# A minibinder interface on a Bacillus oxidoreductase dimerisation domain

The binder covers a surface of strands and loops, rich in tryptophan, on the molybdenum cofactor oxidoreductase dimerisation domain-containing protein from Bacillus.

Target sequence: MWAVSPNSMIVHPQNGQLIKHEVLDIFGWTWAENPIVSVEVSTDGGENWKEAIVEARKNVEWQKFSFRWLPKSAGEYLIIVRAFDSLGNCQPLTSRRNQVSRAMIFVQNSLDEKNLHPNID

The starting minibinder has 63 residues and forms two helices joined by a loop.

Starting sequence: STESEKKLEKIKDELLEIASKLIMQIMKDAKSEEDANDKVEELFDKFGNLMSQIELDWQKANQ

In silico complex, binder last:
Amino acid sequence: MWAVSPNSMIVHPQNGQLIKHEVLDIFGWTWAENPIVSVEVSTDGGENWKEAIVEARKNVEWQKFSFRWLPKSAGEYLIIVRAFDSLGNCQPLTSRRNQVSRAMIFVQNSLDEKNLHPNID
Amino acid sequence: STESEKKLEKIKDELLEIASKLIMQIMKDAKSEEDANDKVEELFDKFGNLMSQIELDWQKANQ
């Protein structure tokens, strides 16, 4: 029986999603044949990484990860997630199918979120 | 809202259980490590898209 490498996916936020400028709960699922022991999240396209909360594996089930984040400003963000298993395998940044999970999002300006509608040209 | 959240979590749990069974079958049938990884990644993509859509639909219904 073959060992399956780490995989992950971002359930929230979805790629392309418009996000209010408030605390964002980034979460999703990860799986590998060996237990996942660490999940890292980047909110700046891979420049800086922080550890997510990862649920412990009790059997062969999928493990949920979560990361709460408050964007500093409105604008575009590239969220990247990578998982590490107990043997030291990880999702690669640029290689094949099990490469890191990505979501590009747009954080709205607070004024835009308040439905400010000056219907005057 | 609480009952809707419990129903959603149960559905998610059932879907993940199904995914786990499919992964076990893939690993049993695979001809190589690369073959297993490719099929599991395909399953992961399809299943993840489903989970994401369920989450989005729930959020829209509860806004």

All structures, and every verdict on how an edit affects binding, come from computation rather than experiment. Each mutant is made from, and compared with, the best design so far, called the incumbent.

## Helix 2 along the target's strands and loops

S52T lowers predicted affinity. Binder Ser52 hydrogen-bonds to the backbone of target Val11 and lies against Val11 and Gln14. Threonine keeps the hydroxyl, but its extra methyl may crowd the site. The mutant cannot be placed reliably on the target, so its contacts are unknown.

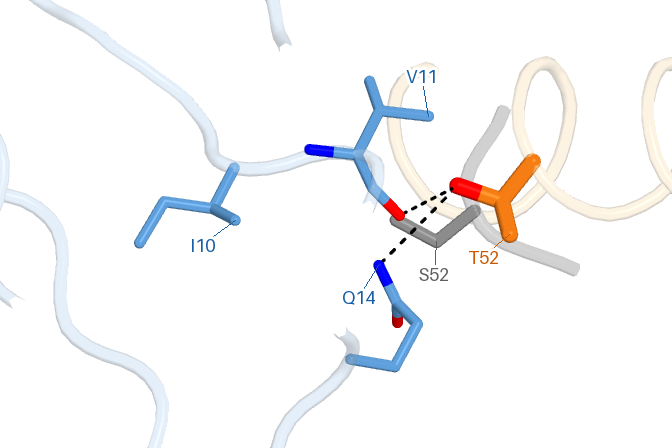
S52T near target Ile10, Val11 and Gln14, with the old side chain gray, the new one orange and target residues blue. Here and below, any dashes link polar atoms that lie close in one sampled model; a bond that most other predictions lack is treated as absent in the text.

With A30K and M51R, predicted affinity falls. The backbone of binder Ala30, in the loop, hydrogen-bonds to target Trp2, while binder Met51 rests on target Trp29. Charged side chains may suit these spots poorly, but no dependable model of the complex shows which edit matters.

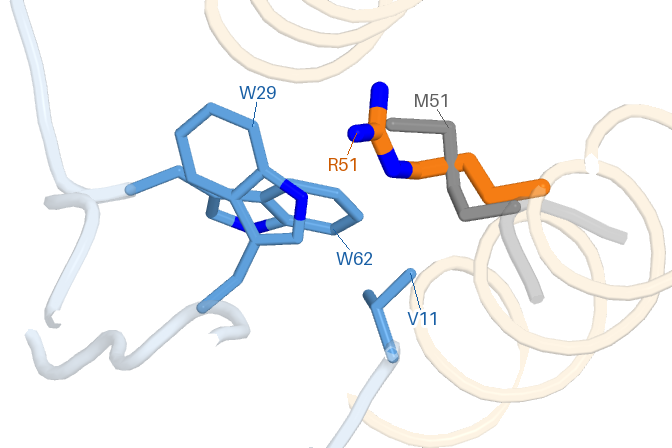
M51R beside target Val11, Trp29 and Trp62.

Pairing D38Y with E41L reduces predicted affinity. Both acidic binder residues touch target Arg97, and Glu41 also meets target Asn98. Losing negative charge beside an arginine is one possible cost, though the new side chains' positions are uncertain.

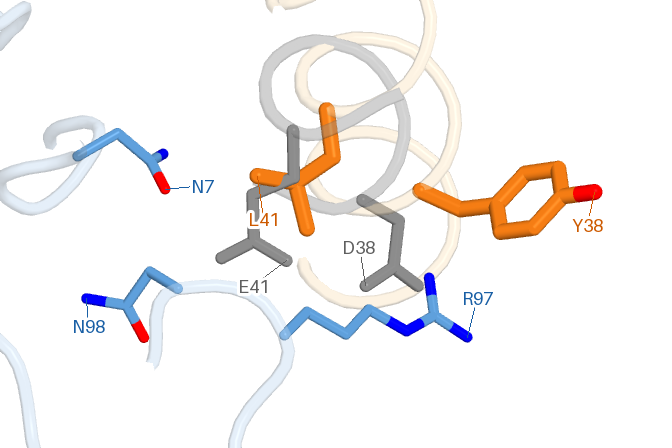
E41L and D38Y with target Asn7, Arg97 and Asn98.

Q53L and E55W together send predicted affinity down. Binder Gln53 has no lasting target contact, whereas Glu55 lies against target Val11 and Phe27. Tryptophan might be too bulky there, but the binding mode is unresolved and either edit could be responsible.

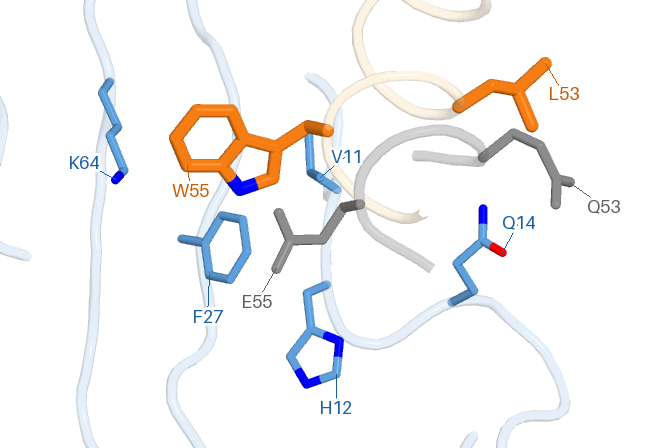
E55W and Q53L near target Val11, His12, Gln14 and Phe27.

For Q59H, predicted affinity falls. Binder Gln59, near the end of helix 2, only grazes target His12 and Gln17. Such faint contacts do not explain the loss, and the mutant yields no trustworthy complex.

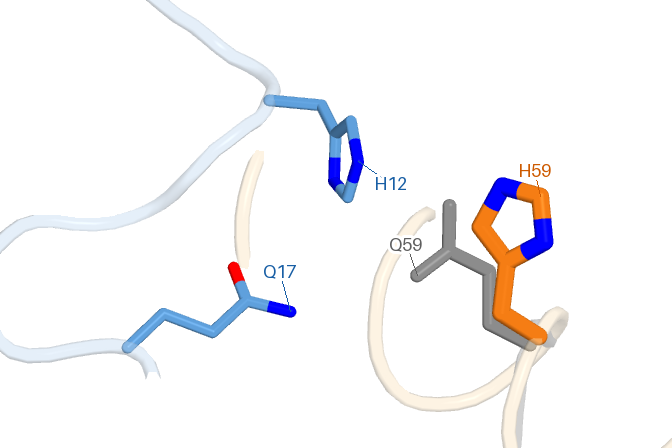
Q59H, overlaid on the incumbent's pose, beside target His12 and Gln17.

## The binder's loop and flanking helices

The mutant carrying L16F, A30V and K31R has lower predicted affinity. Binder Leu16, on helix 1, sits against target Trp29 and Trp62. In the loop, Ala30 bonds through its backbone to target Trp2, which binder Lys31 just brushes. Larger side chains could crowd either site, but the model is too uncertain to tell.

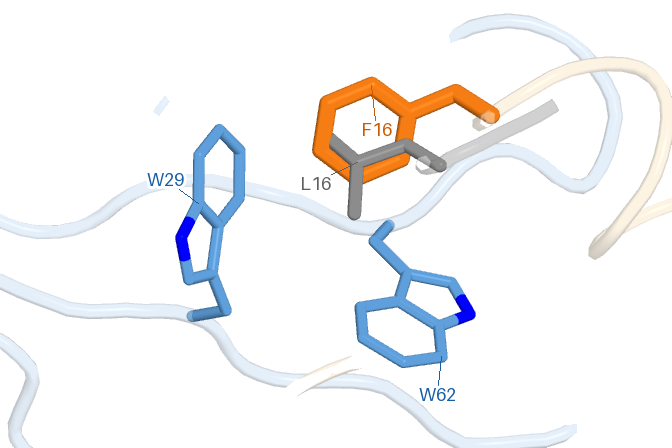
L16F next to target Trp29 and Trp62.

E33F brings a fall in predicted affinity. Binder Glu33, at the start of helix 2, leans on target Trp2. Phenylalanine could in principle stack with that indole, yet no convincing bound arrangement emerges, suggesting that this position prefers a polar residue. The starting design remains the incumbent.

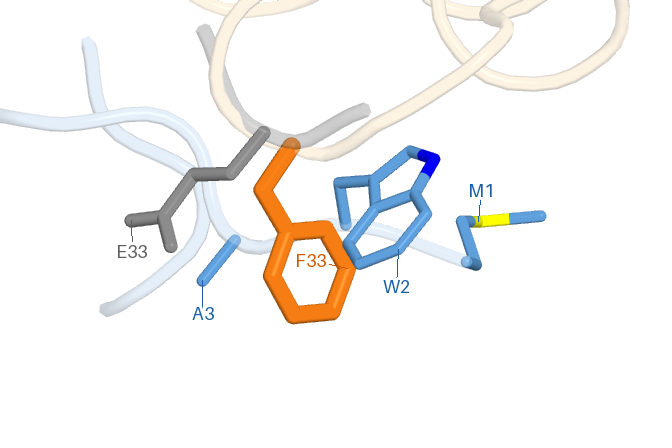
E33F, overlaid on the incumbent's pose, with target Met1, Trp2 and Ala3.

With M24K, M27I and E55Y, predicted affinity rises sharply. Binder position 24 has no steady partner on the target before or after. Met27, on helix 1, reaches target Met1, Val4, Trp31 and Glu33, of which the shorter isoleucine keeps Val4 and Glu33. On helix 2, Tyr55 retains target Val11 and Phe27 and adds His12, plausibly because its ring suits aromatic neighbors while its hydroxyl tolerates water.

Elsewhere, binder Lys12 meets target Trp29, and binder Ser20 and the Leu16 backbone hydrogen-bond to target Trp62, while binder Leu56 leaves target Gln14. No edit can be credited alone, and all three pass into the new incumbent.

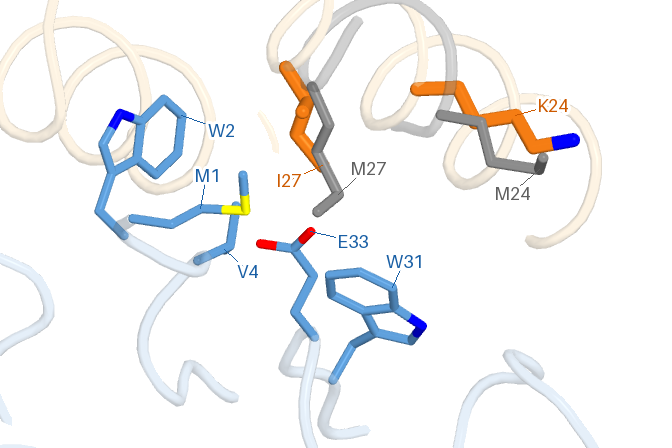
M27I and M24K near target Met1, Val4, Trp31 and Glu33.

V40A with F44I causes a large fall in predicted affinity. Binder Phe44 occupies the middle of the site, against target Asn7, Ser8, Met9, Thr30, Trp31 and Trp62. Isoleucine keeps only Asn7 and Trp31 of these, adding Val4 and Trp29, while binder position 40 trades target Val4 for Trp2. The whole binder shifts, and its Leu16 loses target Trp29 and the hydrogen bond to Trp62. The smaller side chains probably underfill the center.

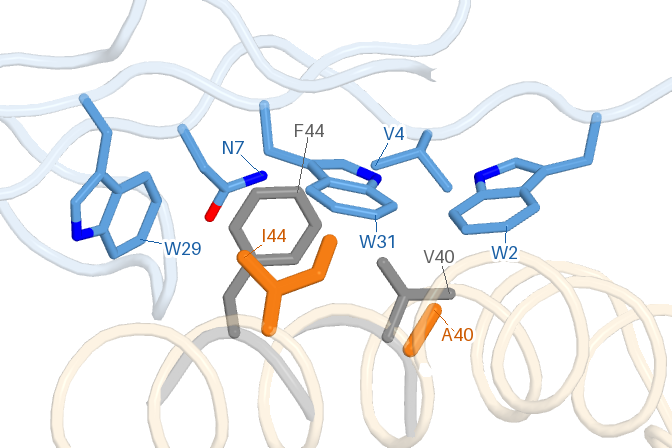
F44I and V40A, with the old binder overlaid on the new pose, among target Trp2, Val4, Asn7, Trp29 and Trp31.

E33Q raises predicted affinity and is carried forward. Binder Gln33 still rests on target Trp2 and now hydrogen-bonds to target Ser5 and the Ala3 backbone. An amide is about the size of a carboxylate but can donate hydrogen bonds, which likely explains the gain.

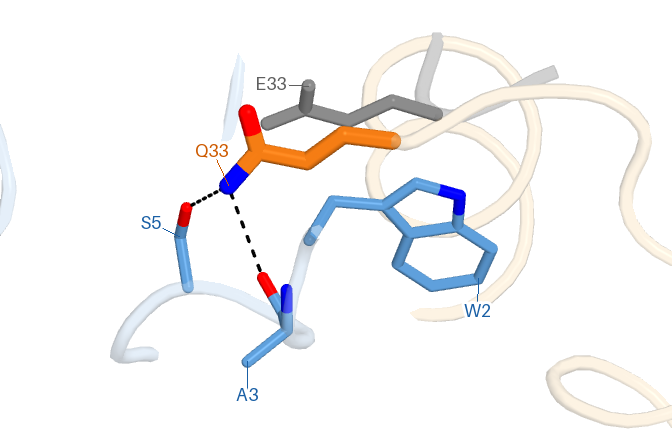
E33Q beside target Trp2, Ala3 and Ser5.

## The tryptophan patch and the arginine loop

When F47W is combined with Q59T, predicted affinity falls steeply. Binder Phe47 contacts target Met9 in the incumbent, whereas tryptophan meets target Trp62 instead. Binder Thr59 gives up a marginal approach to target His12 and Gln17. A poor fit of the larger ring seems the likelier cause, though the edits are not separated.

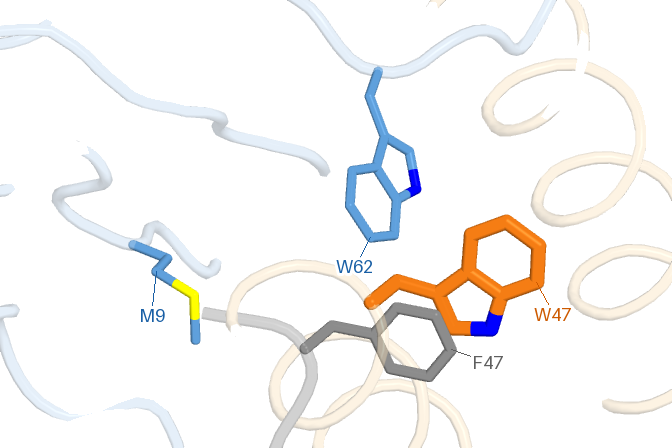
F47W with target Met9 and Trp62.

K12F plus E41G lifts predicted affinity. Binder Phe12 keeps target Trp29 and adds Val11, offering a nonpolar ring to a nonpolar patch. Binder Glu41 touches target Arg97 and hydrogen-bonds to the Asn98 backbone, whereas glycine only skims Asn7 and Arg97. Binder Leu43 gains target Trp62, while binder Glu34 and Tyr55 lose target Arg97 and Val11, respectively. The new ring may outweigh these losses, or glycine may relieve crowding. Both edits join the incumbent.

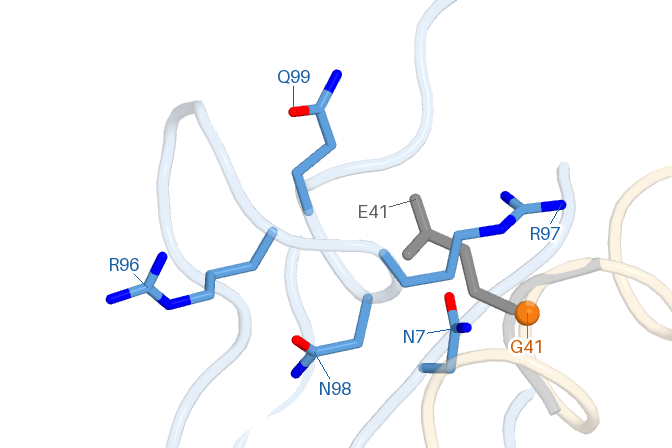
E41G near target Asn7, Arg97 and Asn98.

The combination of F44I, G48L and Y55V lowers predicted affinity greatly. Binder Ile44 loses target Ser8 and Met9. Binder Gly48 hardly reaches target Met9 and Ile10, but leucine there contacts Met9, Val11, Trp29 and Trp62. Binder Val55 keeps target His12 and Phe27. The added leucine apparently cannot make up for removing two rings, and may itself be disruptive, since binder Phe12 and Ile23 lose target Val11 and Trp62, respectively.

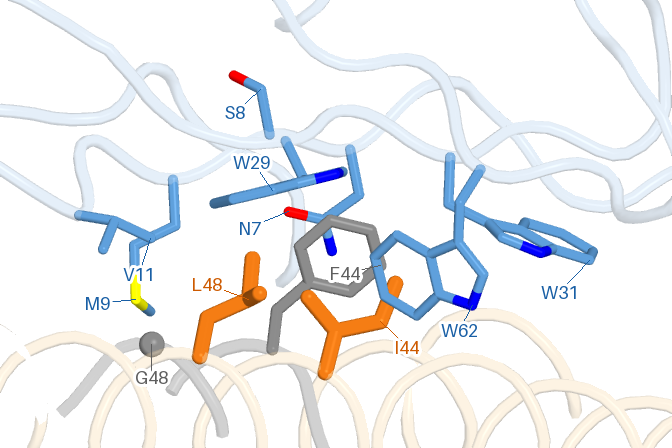
F44I and G48L among target Ser8, Met9, Val11, Trp29, Trp31 and Trp62.

A36S and D38W leave predicted affinity essentially unchanged. Binder position 36 still touches target Trp2, and position 38 target Arg97. A new hydrogen bond from the binder's Gly41 backbone to Arg97 brings no evident net benefit. Both positions seem to have some latitude, but neither edit is kept.

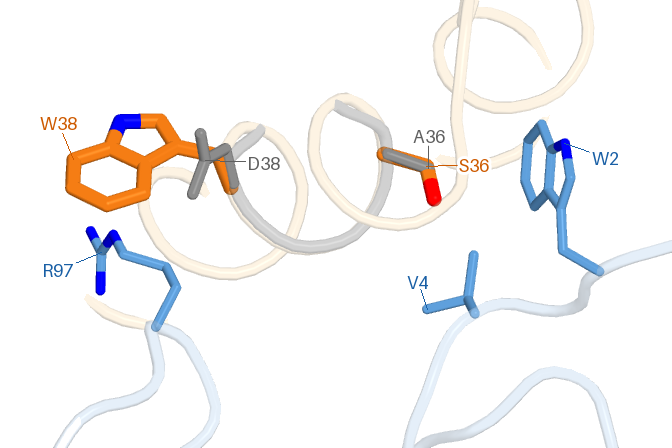
A36S and D38W with target Trp2, Val4 and Arg97.

With L16Y, I27M and F44R, predicted affinity falls a long way. Binder Tyr16 stays against target Trp29 and Trp62, but its backbone and binder Ser20 no longer hydrogen-bond to Trp62. Binder Met27 gains a backbone hydrogen bond with target Trp2. Binder Arg44 bonds to target Asn7 and the Ser8 and Gln99 backbones, yet loses Trp31 and Trp62. The new polar contacts probably cannot repay the lost aromatic packing, although any of the edits may contribute.

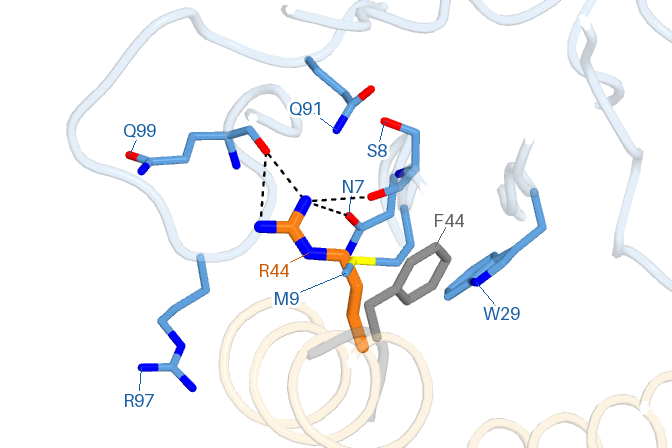
F44R beside target Asn7, Ser8, Met9 and Gln99.

## The loop edge and the face of helix 1

After S32Y, predicted affinity holds about level, and the incumbent stays. Serine and tyrosine at this binder loop position both make only glancing contact with target Trp2, so the ring appears to add little.

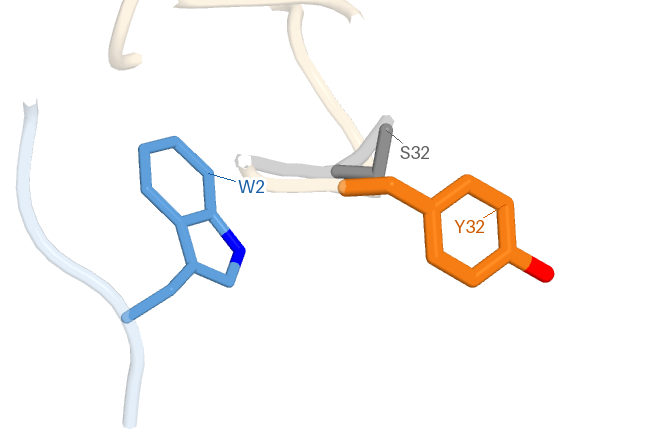
S32Y next to target Trp2.

L16P together with V40I produces a steep fall in predicted affinity. Binder Pro16 still touches target Trp29 and Trp62, and binder Ile40 keeps target Val4. However, the hydrogen bonds from binder positions 16 and 20 to Trp62 disappear, and binder Glu17 comes close to the like-charged target Glu61. Proline lacks a backbone amide hydrogen and probably distorts helix 1, though a cost from V40I cannot be excluded.

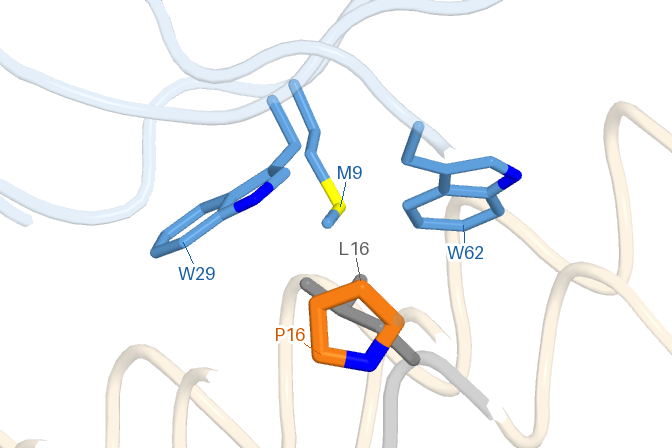
L16P with target Met9, Trp29 and Trp62.

## The whole interface

The best design carries K12F, M24K, M27I, E33Q, E41G and E55Y, and its predicted affinity is far above that of the start.

Final sequence: STESEKKLEKIFDELLEIASKLIKQIIKDAKSQEDANDKVGELFDKFGNLMSQIYLDWQKANQ

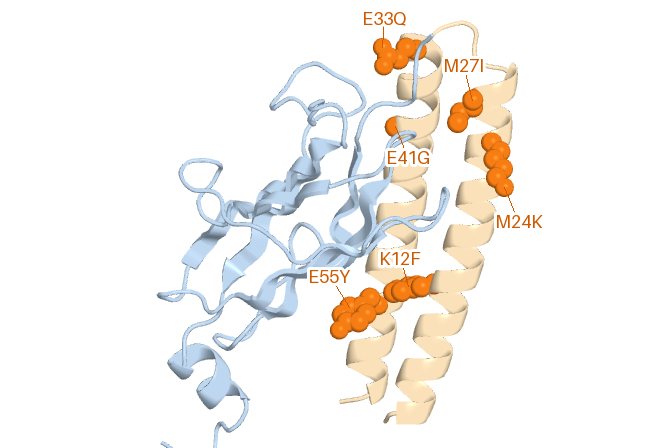
The final complex, with the target pale blue, the binder pale orange and side chains that differ from the start as orange spheres.

The predictions favor a nonpolar center built around binder Phe44, with Phe12, Leu16, Ile23, Phe47 and Met51 helping to cover target Met9, Val11, Trp29, Trp31 and Trp62. At the flanks, the best design sets Ile27 and Val40 against target Val4, and Tyr55 against target His12 and Phe27.

Around this center, the models favor polar side chains with definite partners. Binder Gln33, bonding to target Ala3 and Ser5, has the clearest support, and serine is preferred to threonine at binder position 52. Binder Asp45 forms a salt bridge with target Arg97, while binder position 41 can do without a side chain.

The predictions argue against phenylalanine at binder position 33 and histidine at 59. On the evidence of combined edits only, they also discourage replacing Phe44 with isoleucine or arginine, enlarging Phe47, and exchanging Leu16 for proline or an aromatic residue.